Changing a minibinder against a Clan AA aspartic protease

The binder covers a patch of helix, strand and loop on a Clan AA aspartic protease from Thermoprotei, where hydrophobic side chains lie beside polar and charged ones. It is a 79-residue minibinder that meets this surface with its second and third helices.

Target sequence, possibly one domain of the protein: MLRLKIRLVRENRTVETLAIANSGFIGTEPEVMLPIHIAEELTLTHLSVVEYRRRALADGTIISLPTYTNALDVYAVTEDRVVGPIRTTAYVTTSRHVLLNDKLLGKLGIVCLDFGEGIWCFRDELGKKVRYTL

Starting binder: GPAELNRKFLDLFAEFDADEAEVLENIREADAEEVKGDLRFLRRLLQNTYDAFRRDPEGFDAQIFYPLRDLIRAWFASQ

Co-folded model of the target and the binder:
Amino acid sequence: MLRLKIRLVRENRTVETLAIANSGFIGTEPEVMLPIHIAEELTLTHLSVVEYRRRALADGTIISLPTYTNALDVYAVTEDRVVGPIRTTAYVTTSRHVLLNDKLLGKLGIVCLDFGEGIWCFRDELGKKVRYTL
Amino acid sequence: GPAELNRKFLDLFAEFDADEAEVLENIREADAEEVKGDLRFLRRLLQNTYDAFRRDPEGFDAQIFYPLRDLIRAWFASQ
């Protein structure tokens, strides 16, 4: 499992948390799945327009999730770098995990080198440096 | 129709109130801040959705009600 520190920013609210790089979470734009408590910290319900999108889960189940389109900025945060912002669509779930989709990981320049051992690097570090899951 | 959907919303608010009271009565101190935040989020989501329905009952997509209800119920079941 690959866990990364990220920074989520909306207006004057900032949340830093661990996120799972989920290769099964794919889409056509940068997306993040958020636990309810993080969505509350970012005050997403202050966006009065309520949208729901259908998303397929890895097990084939299709669910409709509250969706806040392009509602927040995401950064990847490490000891020596902060990469971003990437404007990102948020889905709110009852899961306790923050999940990053493939397009968001790509925009953050995150390359998984060993998914099982949680080894990764930034794209500009290929062949030069490895980093480890948190 | 809209009258039936309105009744469904009111029933869901009543269900939320009852479930919320039970959760808060049994809440551990260590969990209280996060649980109360989750409750605030879910109540605002429910209220925002109901307000959208009330602004245009004939134009509101009634199929939105079911995933909202299911999200709320799933959260309470996980407590």
């Amino acid at each position: 499992m690959l866990r990364l520190k990220i920074r989520l920013v909306r207006e004057n609210r900032t949340v830093e948390t661990l996120a799972i790089a989920n290769s099964g979470f794919i889409g056509t734009e940068p997306e993040v799945m958020l636990p309810i408590h993080i969505a509350e910290e970012l005050t997403l319900t202050h966006l009065s327009v309520v949208e729901y999108r259908r998303r397929a889960l890895a097990d084939g189940t299709i669910i409709s999730l509250p969706t806040y389109t392009n509602a927040l900025d995401v950064y990847a945060v490490t000891e020596d770098r902060v990469v971003g912002p990437i404007r990102t669509t948020a889905y709110v779930t009852t899961s306790r995990h923050v999940l990053l989709n493939d397009k968001l990981l790509g925009k953050l320049g995150i390359v998984c080198l060993d998914f099982g051992e949680g080894i990764w690097c930034f794209r500009d570090e290929l062949g030069k440096k490895v980093r480890y899951t948190l | 129709g809209p009258a039936e959907l309105n009744r469904k919303f009111l029933d869901l608010f009543a269900e939320f109130d009852a479930d919320e009271a039970e959760v808060l009565e049994n809440i551990r101190e260590a969990d209280a801040e996060e649980v109360k935040g989750d409750l605030r989020f879910l109540r605002r989501l429910l209220q925002n959705t109901y307000d959208a329905f009330r602004r245009d009952p004939e134009g509101f997509d009634a199929q939105i009600f079911y995933p909202l209800r299911d999200l709320i119920r799933a959260w309470f079941a996980s407590q």

All structures here, and the effects of every change, are inferred by computation rather than measured. Each step alters the template, meaning the best design so far, and is compared with it.

1. Q: Could you check whether p.Phe41Ala, in helix 2, is predicted to give the target a stronger partner than the template?
A: No, a weaker one. Binder Phe41 lies against the target's Ile36, Ala39, Glu40, Thr45 and Val92, while alanine reaches only Ile36 and Glu40. Removing the ring probably leaves this largely hydrophobic site underfilled.

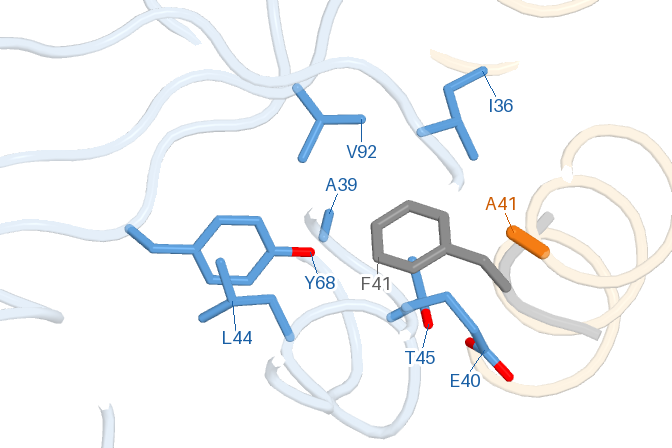
The p.Phe41Ala change near target Ile36, Glu40, Thr45 and Val92, with the old side chain gray, the new one orange and target residues blue. These views use one predicted model apiece and draw its polar contacts as dashes; the discussion ignores those that don't recur across predictions.

2. Q: With p.Glu34Asp + p.Phe41Tyr, both in helix 2, is predicted binding tightened or loosened?
A: Greatly loosened, by the look of it. The binder shifts, its Asp34 trades the target's His37 for a salt bridge with Arg96, and its ring at 41 leaves target Ala39 and Glu40. Binder Asp38 also loses its hydrogen bond to the backbone of target His37. This step cannot separate the two changes.

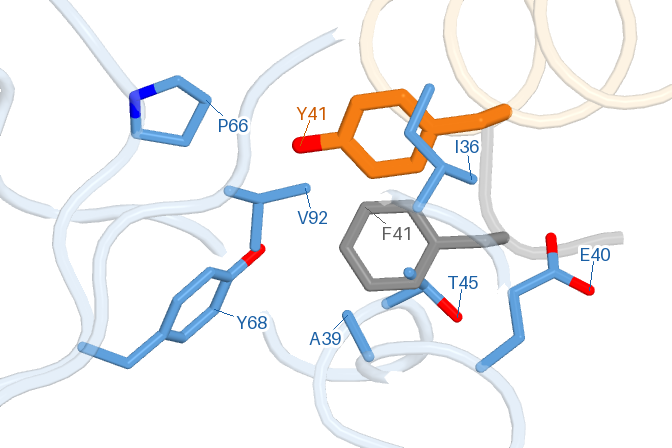
The p.Phe41Tyr change near target Ile36, Thr45, Tyr68 and Val92.

3. Q: Can you tell me whether p.Trp75Tyr, in helix 3, damages the modelled interface?
A: No, it is predicted to benefit binding, and this design becomes the template. Both rings rest on the target's Ile36, and no new contact accounts for the gain. The smaller aromatic may simply fit more comfortably.

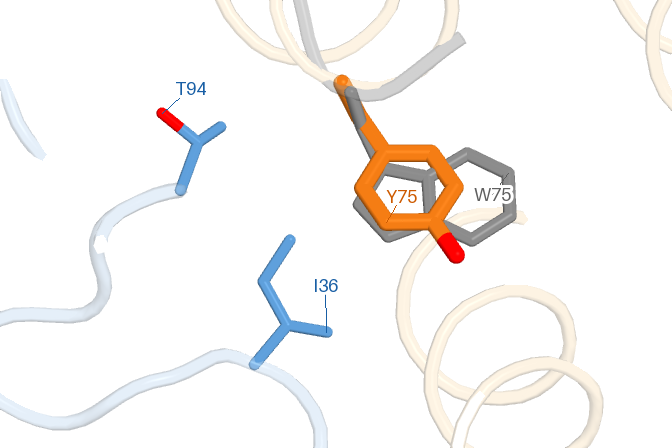
The p.Trp75Tyr change beside target Ile36 and Thr94.

4. Q: Would p.Asp38Gln, in helix 2, be expected to mature affinity?
A: No, it erodes predicted affinity. Glutamine still touches the target's Ile36 and His37 but loses aspartate's hydrogen bond to the His37 backbone. A short carboxylate seems better placed to make that bond than a longer, neutral amide.

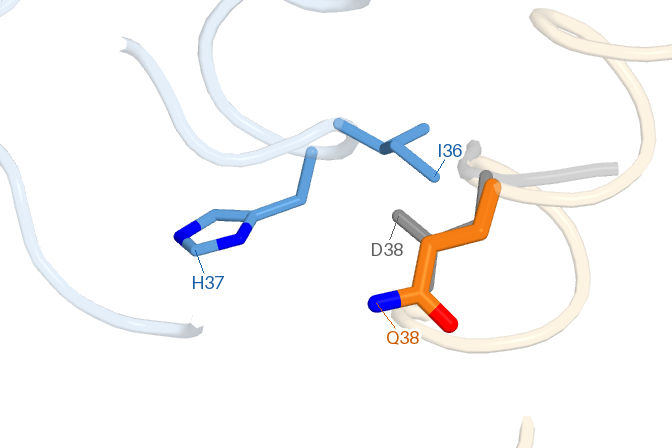
The p.Asp38Gln change beside target Ile36 and His37.

5. Q: Is p.Leu71Ala, in helix 3, predicted to give the target a stronger partner than the template?
A: No, a far weaker one. Binder Leu71 sits against the target's Pro66, and with alanine the binder has no reliable placement, so new contacts cannot be read. Hydrophobic bulk here probably helps anchor helix 3.

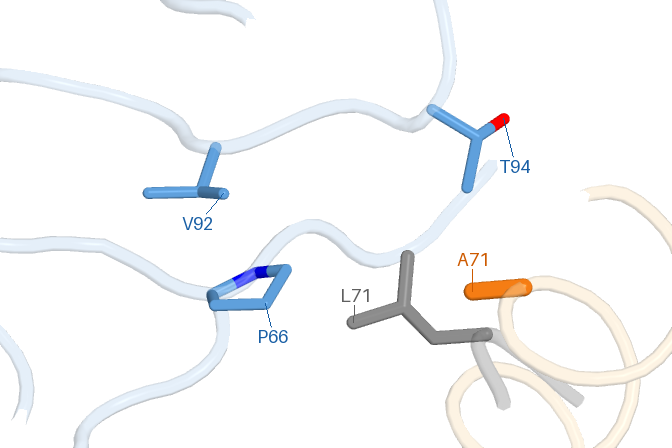
The p.Leu71Ala change near target Pro66, Val92 and Thr94.

6. Q: With p.Arg44Ser + p.Thr49Leu, both in helix 2, does modelled binding tighten or loosen?
A: It appears to loosen sharply. Serine still touches the target's Thr45 but gives up arginine's hydrogen bond to it and the salt bridge with target Glu40. Binder position 49 has no consistent target contact before or after, yet its change cannot be excluded as a cause.

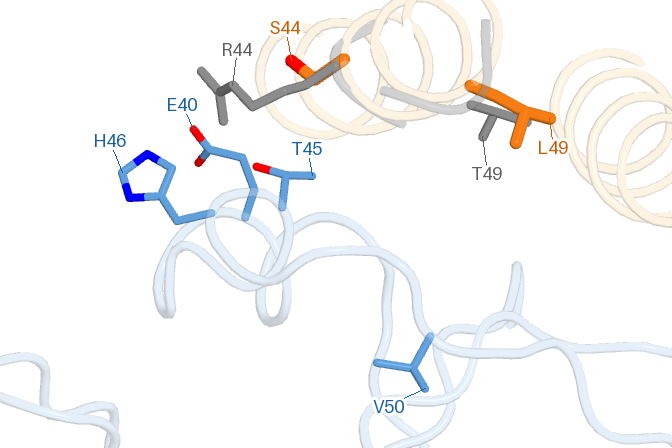
The p.Arg44Ser + p.Thr49Leu changes, with target Glu40, Thr45, His46 and Val50.

7. Q: Does p.Tyr75Gln, in helix 3, damage the predicted interface?
A: Yes, binding likely suffers. Glutamine keeps the contact with the target's Ile36, so the contacts say little about why. A flexible polar chain is presumably a poorer cover for isoleucine than an aromatic face.

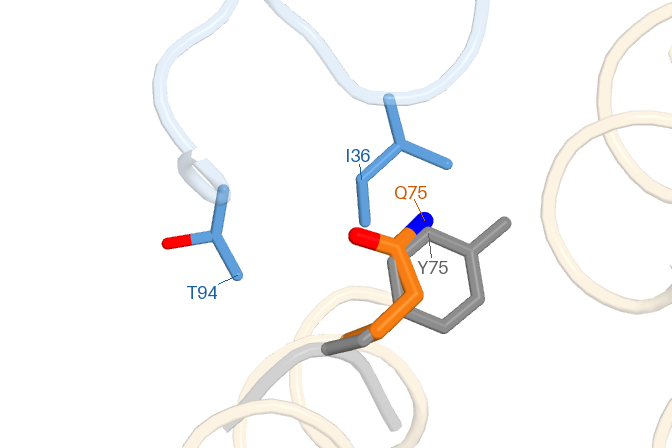
The p.Tyr75Gln change beside target Ile36 and Thr94.

8. Q: Would p.Leu45Thr, in helix 2, count as affinity-maturing in the predictions?
A: No, computed affinity erodes severely. Binder Leu45 only grazes the target's Thr45, Tyr52, Pro66 and Tyr68, and threonine grazes all but Pro66. That hardly explains so large a fall, although threonine is more polar and less favorable in a helix.

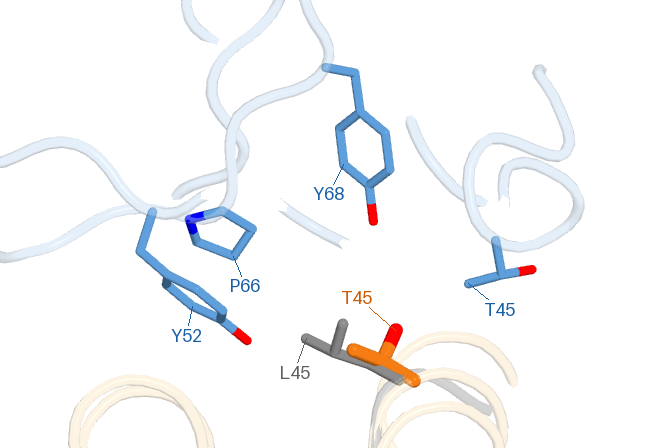
The p.Leu45Thr change near target Thr45, Tyr52, Pro66 and Tyr68.

9. Q: Could you check whether p.Leu45Phe + p.Leu68Tyr, in helices 2 and 3, makes a stronger predicted partner than the template?
A: No, a much weaker one. Both binder leucines lightly brush the target's Tyr52, and with rings in their place the binding arrangement becomes uncertain. Crowding is a possible cause, but neither change is isolated here.

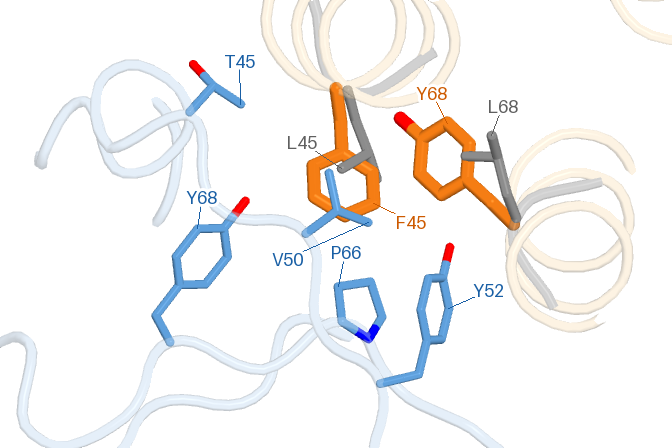
The p.Leu45Phe + p.Leu68Tyr changes, with target Val50, Tyr52, Pro66 and Tyr68.

10. Q: With p.Phe41Tyr alone, is predicted binding tightened or loosened?
A: Tightened, by the look of it, and the change joins the template. The ring stays against the target's Ile36, Ala39, Glu40, Thr45 and Val92, while its hydroxyl adds a hydrogen bond to target Tyr68, the likely source of the gain. This casts suspicion on p.Glu34Asp in step 2, though the template was different then.

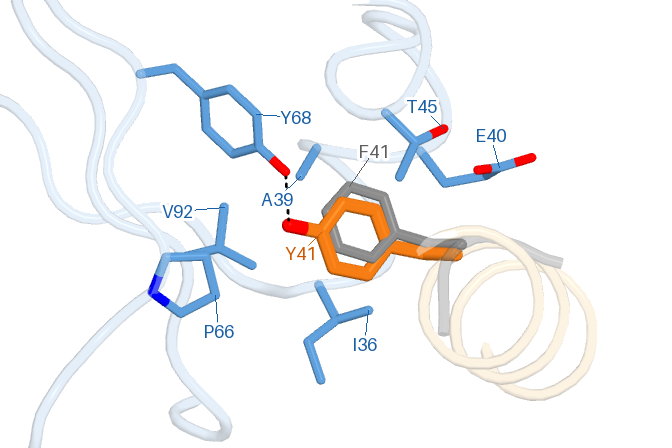
The p.Phe41Tyr change among target Ile36, Ala39, Glu40, Thr45, Tyr68 and Val92.

11. Q: Would you be able to tell me whether p.Tyr75Leu damages the modelled interface?
A: Yes, binding is expected to suffer badly. Leucine touches the target's Thr94 instead of Ile36. Binder Asp38 loses its backbone hydrogen bond to the target, and binder Tyr41 leaves target Ala39 and Glu40. Since glutamine also fares poorly, position 75 seems to need an aromatic shape, not just hydrophobicity.

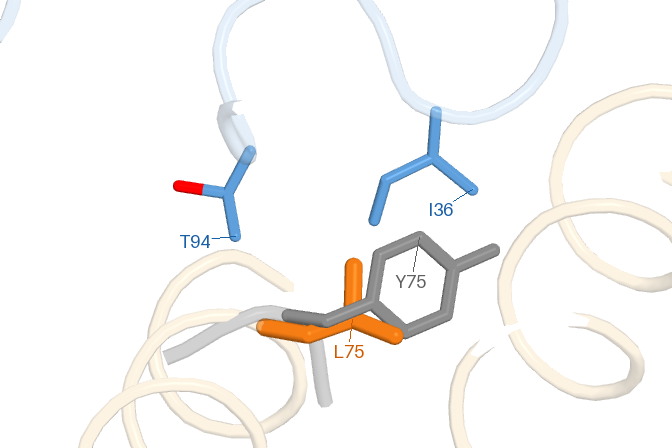
The p.Tyr75Leu change beside target Ile36 and Thr94.

12. Q: Would p.Leu45Phe alone be expected to mature affinity?
A: No, predicted affinity declines. In this template, binder Leu45 rests on the target's Val50, and phenylalanine adds target Tyr52 and Pro66. The extra contacts do not explain a loss. Taken with the threonine result, it suggests that leucine's size and shape suit this spot.

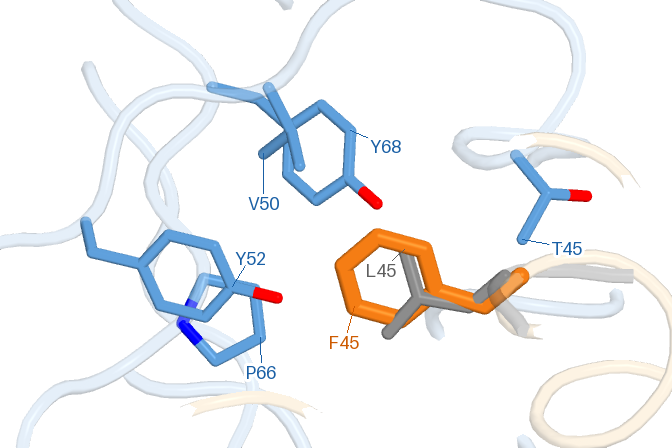
The p.Leu45Phe change near target Val50, Tyr52 and Pro66.

13. Q: Does p.Gly37Ala + p.Leu71Phe, in helices 2 and 3, give the target a stronger computed partner than the template?
A: Yes, a stronger one, and both changes are carried forward. Binder Leu71 touches the target's Pro66, whereas phenylalanine also spreads across Ile36, Leu65, Val92, Thr93 and Thr94. Binder Gly37 only skims target Glu40, while alanine settles against target His37 and Glu40 and may steady its helix. Either change, or both, could supply the gain.

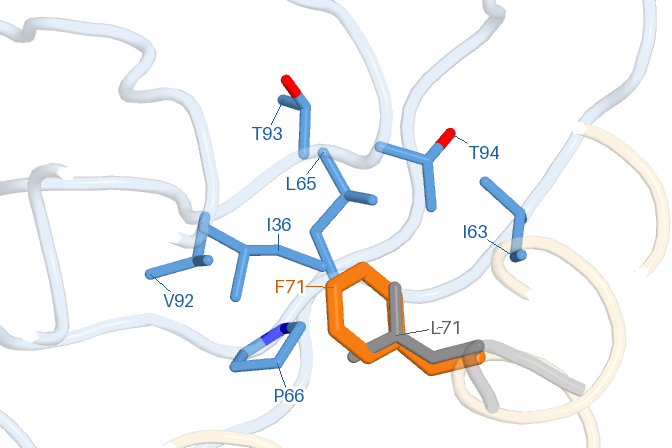
The p.Leu71Phe change among target Ile36, Leu65, Pro66, Val92, Thr93 and Thr94.

14. Q: With p.Asp38Leu, does predicted binding tighten or loosen?
A: It seems to loosen greatly. Leucine touches the target's Ile36 and Thr94 but can make neither aspartate's hydrogen bond to the His37 backbone nor the salt bridge it has with Arg96 in this template. Binder Glu34 and Ala37 also lose touch with target His37, suggesting that aspartate holds this stretch in place.

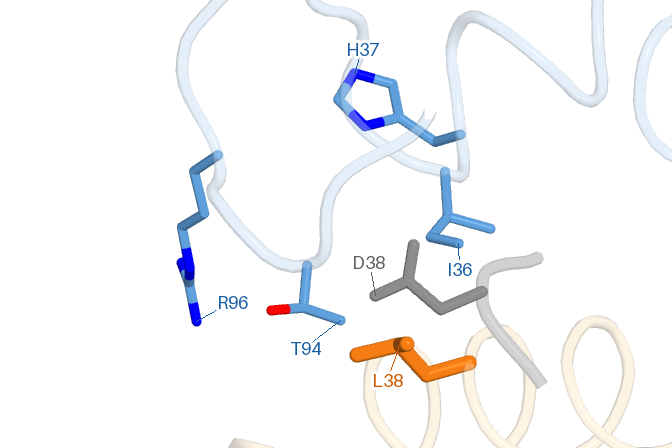
The p.Asp38Leu change near target Ile36, His37, Thr94 and Arg96.

15. Q: Can you tell me whether p.Leu68Thr, in helix 3, damages the predicted interface?
A: No, binding likely holds about level, and the template stays. Binder Leu68 just brushes the target's Tyr52, and threonine forms a hydrogen bond to it. That bond may merely replace one with water, giving little net benefit.

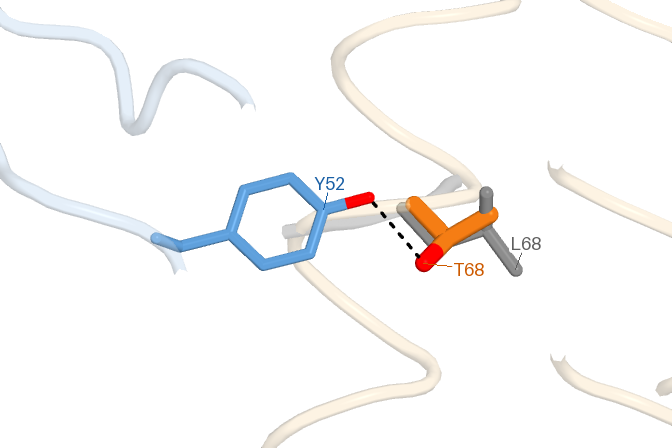
The p.Leu68Thr change beside target Tyr52.

16. Q: Would p.Arg44Gln, in helix 2, be considered affinity-maturing in the predictions?
A: No, modelled affinity stays about flat, so the change is not kept. Glutamine still lies against the target's Thr45, without arginine's hydrogen bond to it or the salt bridge to target Glu40. Those bonds therefore look dispensable here, and the fall in step 6 may reflect serine's shortness or p.Thr49Leu.

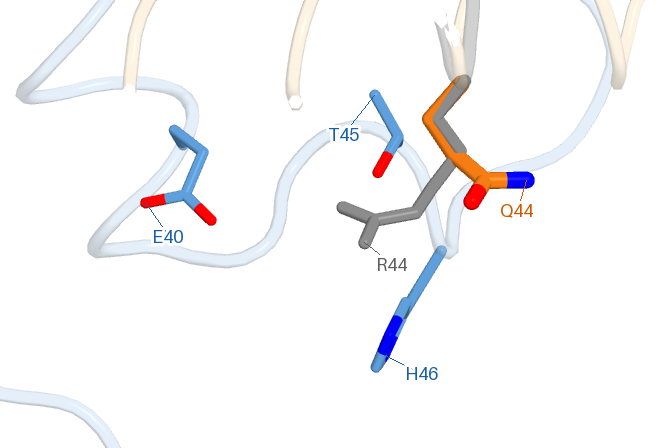
The p.Arg44Gln change near target Glu40, Thr45 and His46.

17. Q: Is p.Glu34Gln + p.Phe71Val, in helices 2 and 3, predicted to give the target a stronger partner than the template?
A: No, a weaker one. Of the patch under binder Phe71, valine reaches only target Pro66. Binder Gln34 still touches target His37, but the salt bridges from binder positions 34 and 38 to target Arg96 both disappear. Lost packing and lost charge pairing could each contribute.

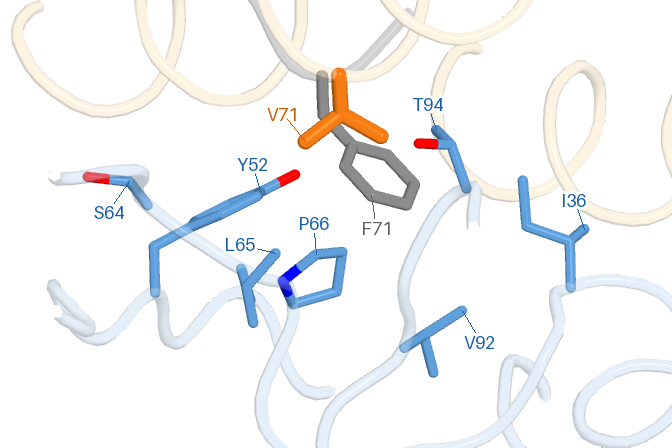
The p.Phe71Val change near target Ile36, Leu65, Pro66, Val92 and Thr94.

18. Q: With p.Asp38Val + p.Asp70Thr, in helices 2 and 3, is computed binding tightened or loosened?
A: Much loosened, by the look of it. Valine keeps the target's Ile36 but forfeits the bonds to the His37 backbone and Arg96. Binder position 70 loses only a faint contact with target Ile63. The earlier replacements of Asp38 point toward valine as the cause, though it is not tested alone.

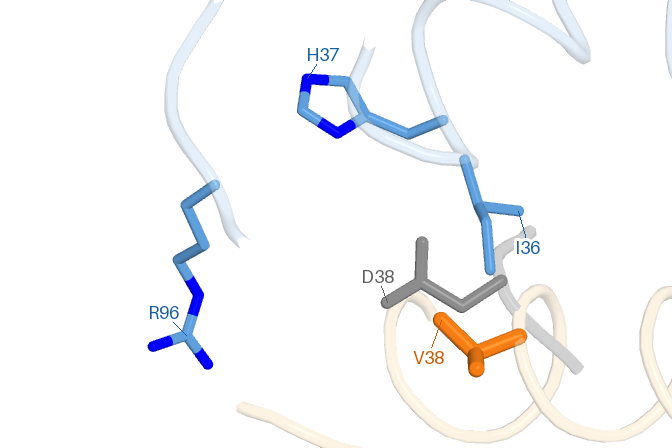
The p.Asp38Val change near target Ile36, His37 and Arg96.

The best design is the template from step 13, carrying p.Gly37Ala + p.Phe41Tyr + p.Leu71Phe + p.Trp75Tyr. It is predicted to bind far better than the starting design, with a confidently modelled interface.

Final binder: GPAELNRKFLDLFAEFDADEAEVLENIREADAEEVKADLRYLRRLLQNTYDAFRRDPEGFDAQIFYPLRDFIRAYFASQ

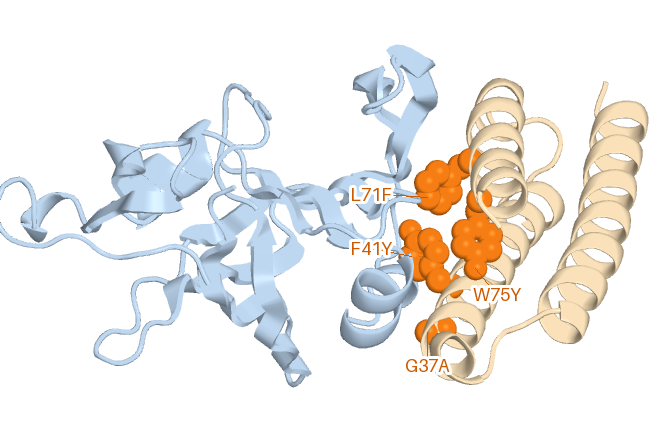
The whole final complex, with the target pale blue, the binder pale orange and side chains that differ from the start as orange spheres.

The predictions favor aromatic rings around the target's Ile36. Binder position 41 does best as tyrosine, covering Ile36 and Val92 and hydrogen-bonding to target Tyr68. Binder position 75 prefers tyrosine to tryptophan, glutamine or leucine. Binder position 71 appears to need hydrophobic bulk over target Pro66, with phenylalanine favored alongside binder Ala37, although those two are tested only together.

On the polar side, the predictions favor aspartate at binder position 38, bonding to the target's His37 backbone and Arg96, and the best design keeps nearby binder Glu34. Binder position 45 does best as leucine, while binder positions 44 and 68 tolerate glutamine and threonine, respectively. The changes to avoid are shrinking the binder's side chains at 41 or 71, removing its ring at 75, replacing its Asp38, and putting threonine or phenylalanine at its position 45.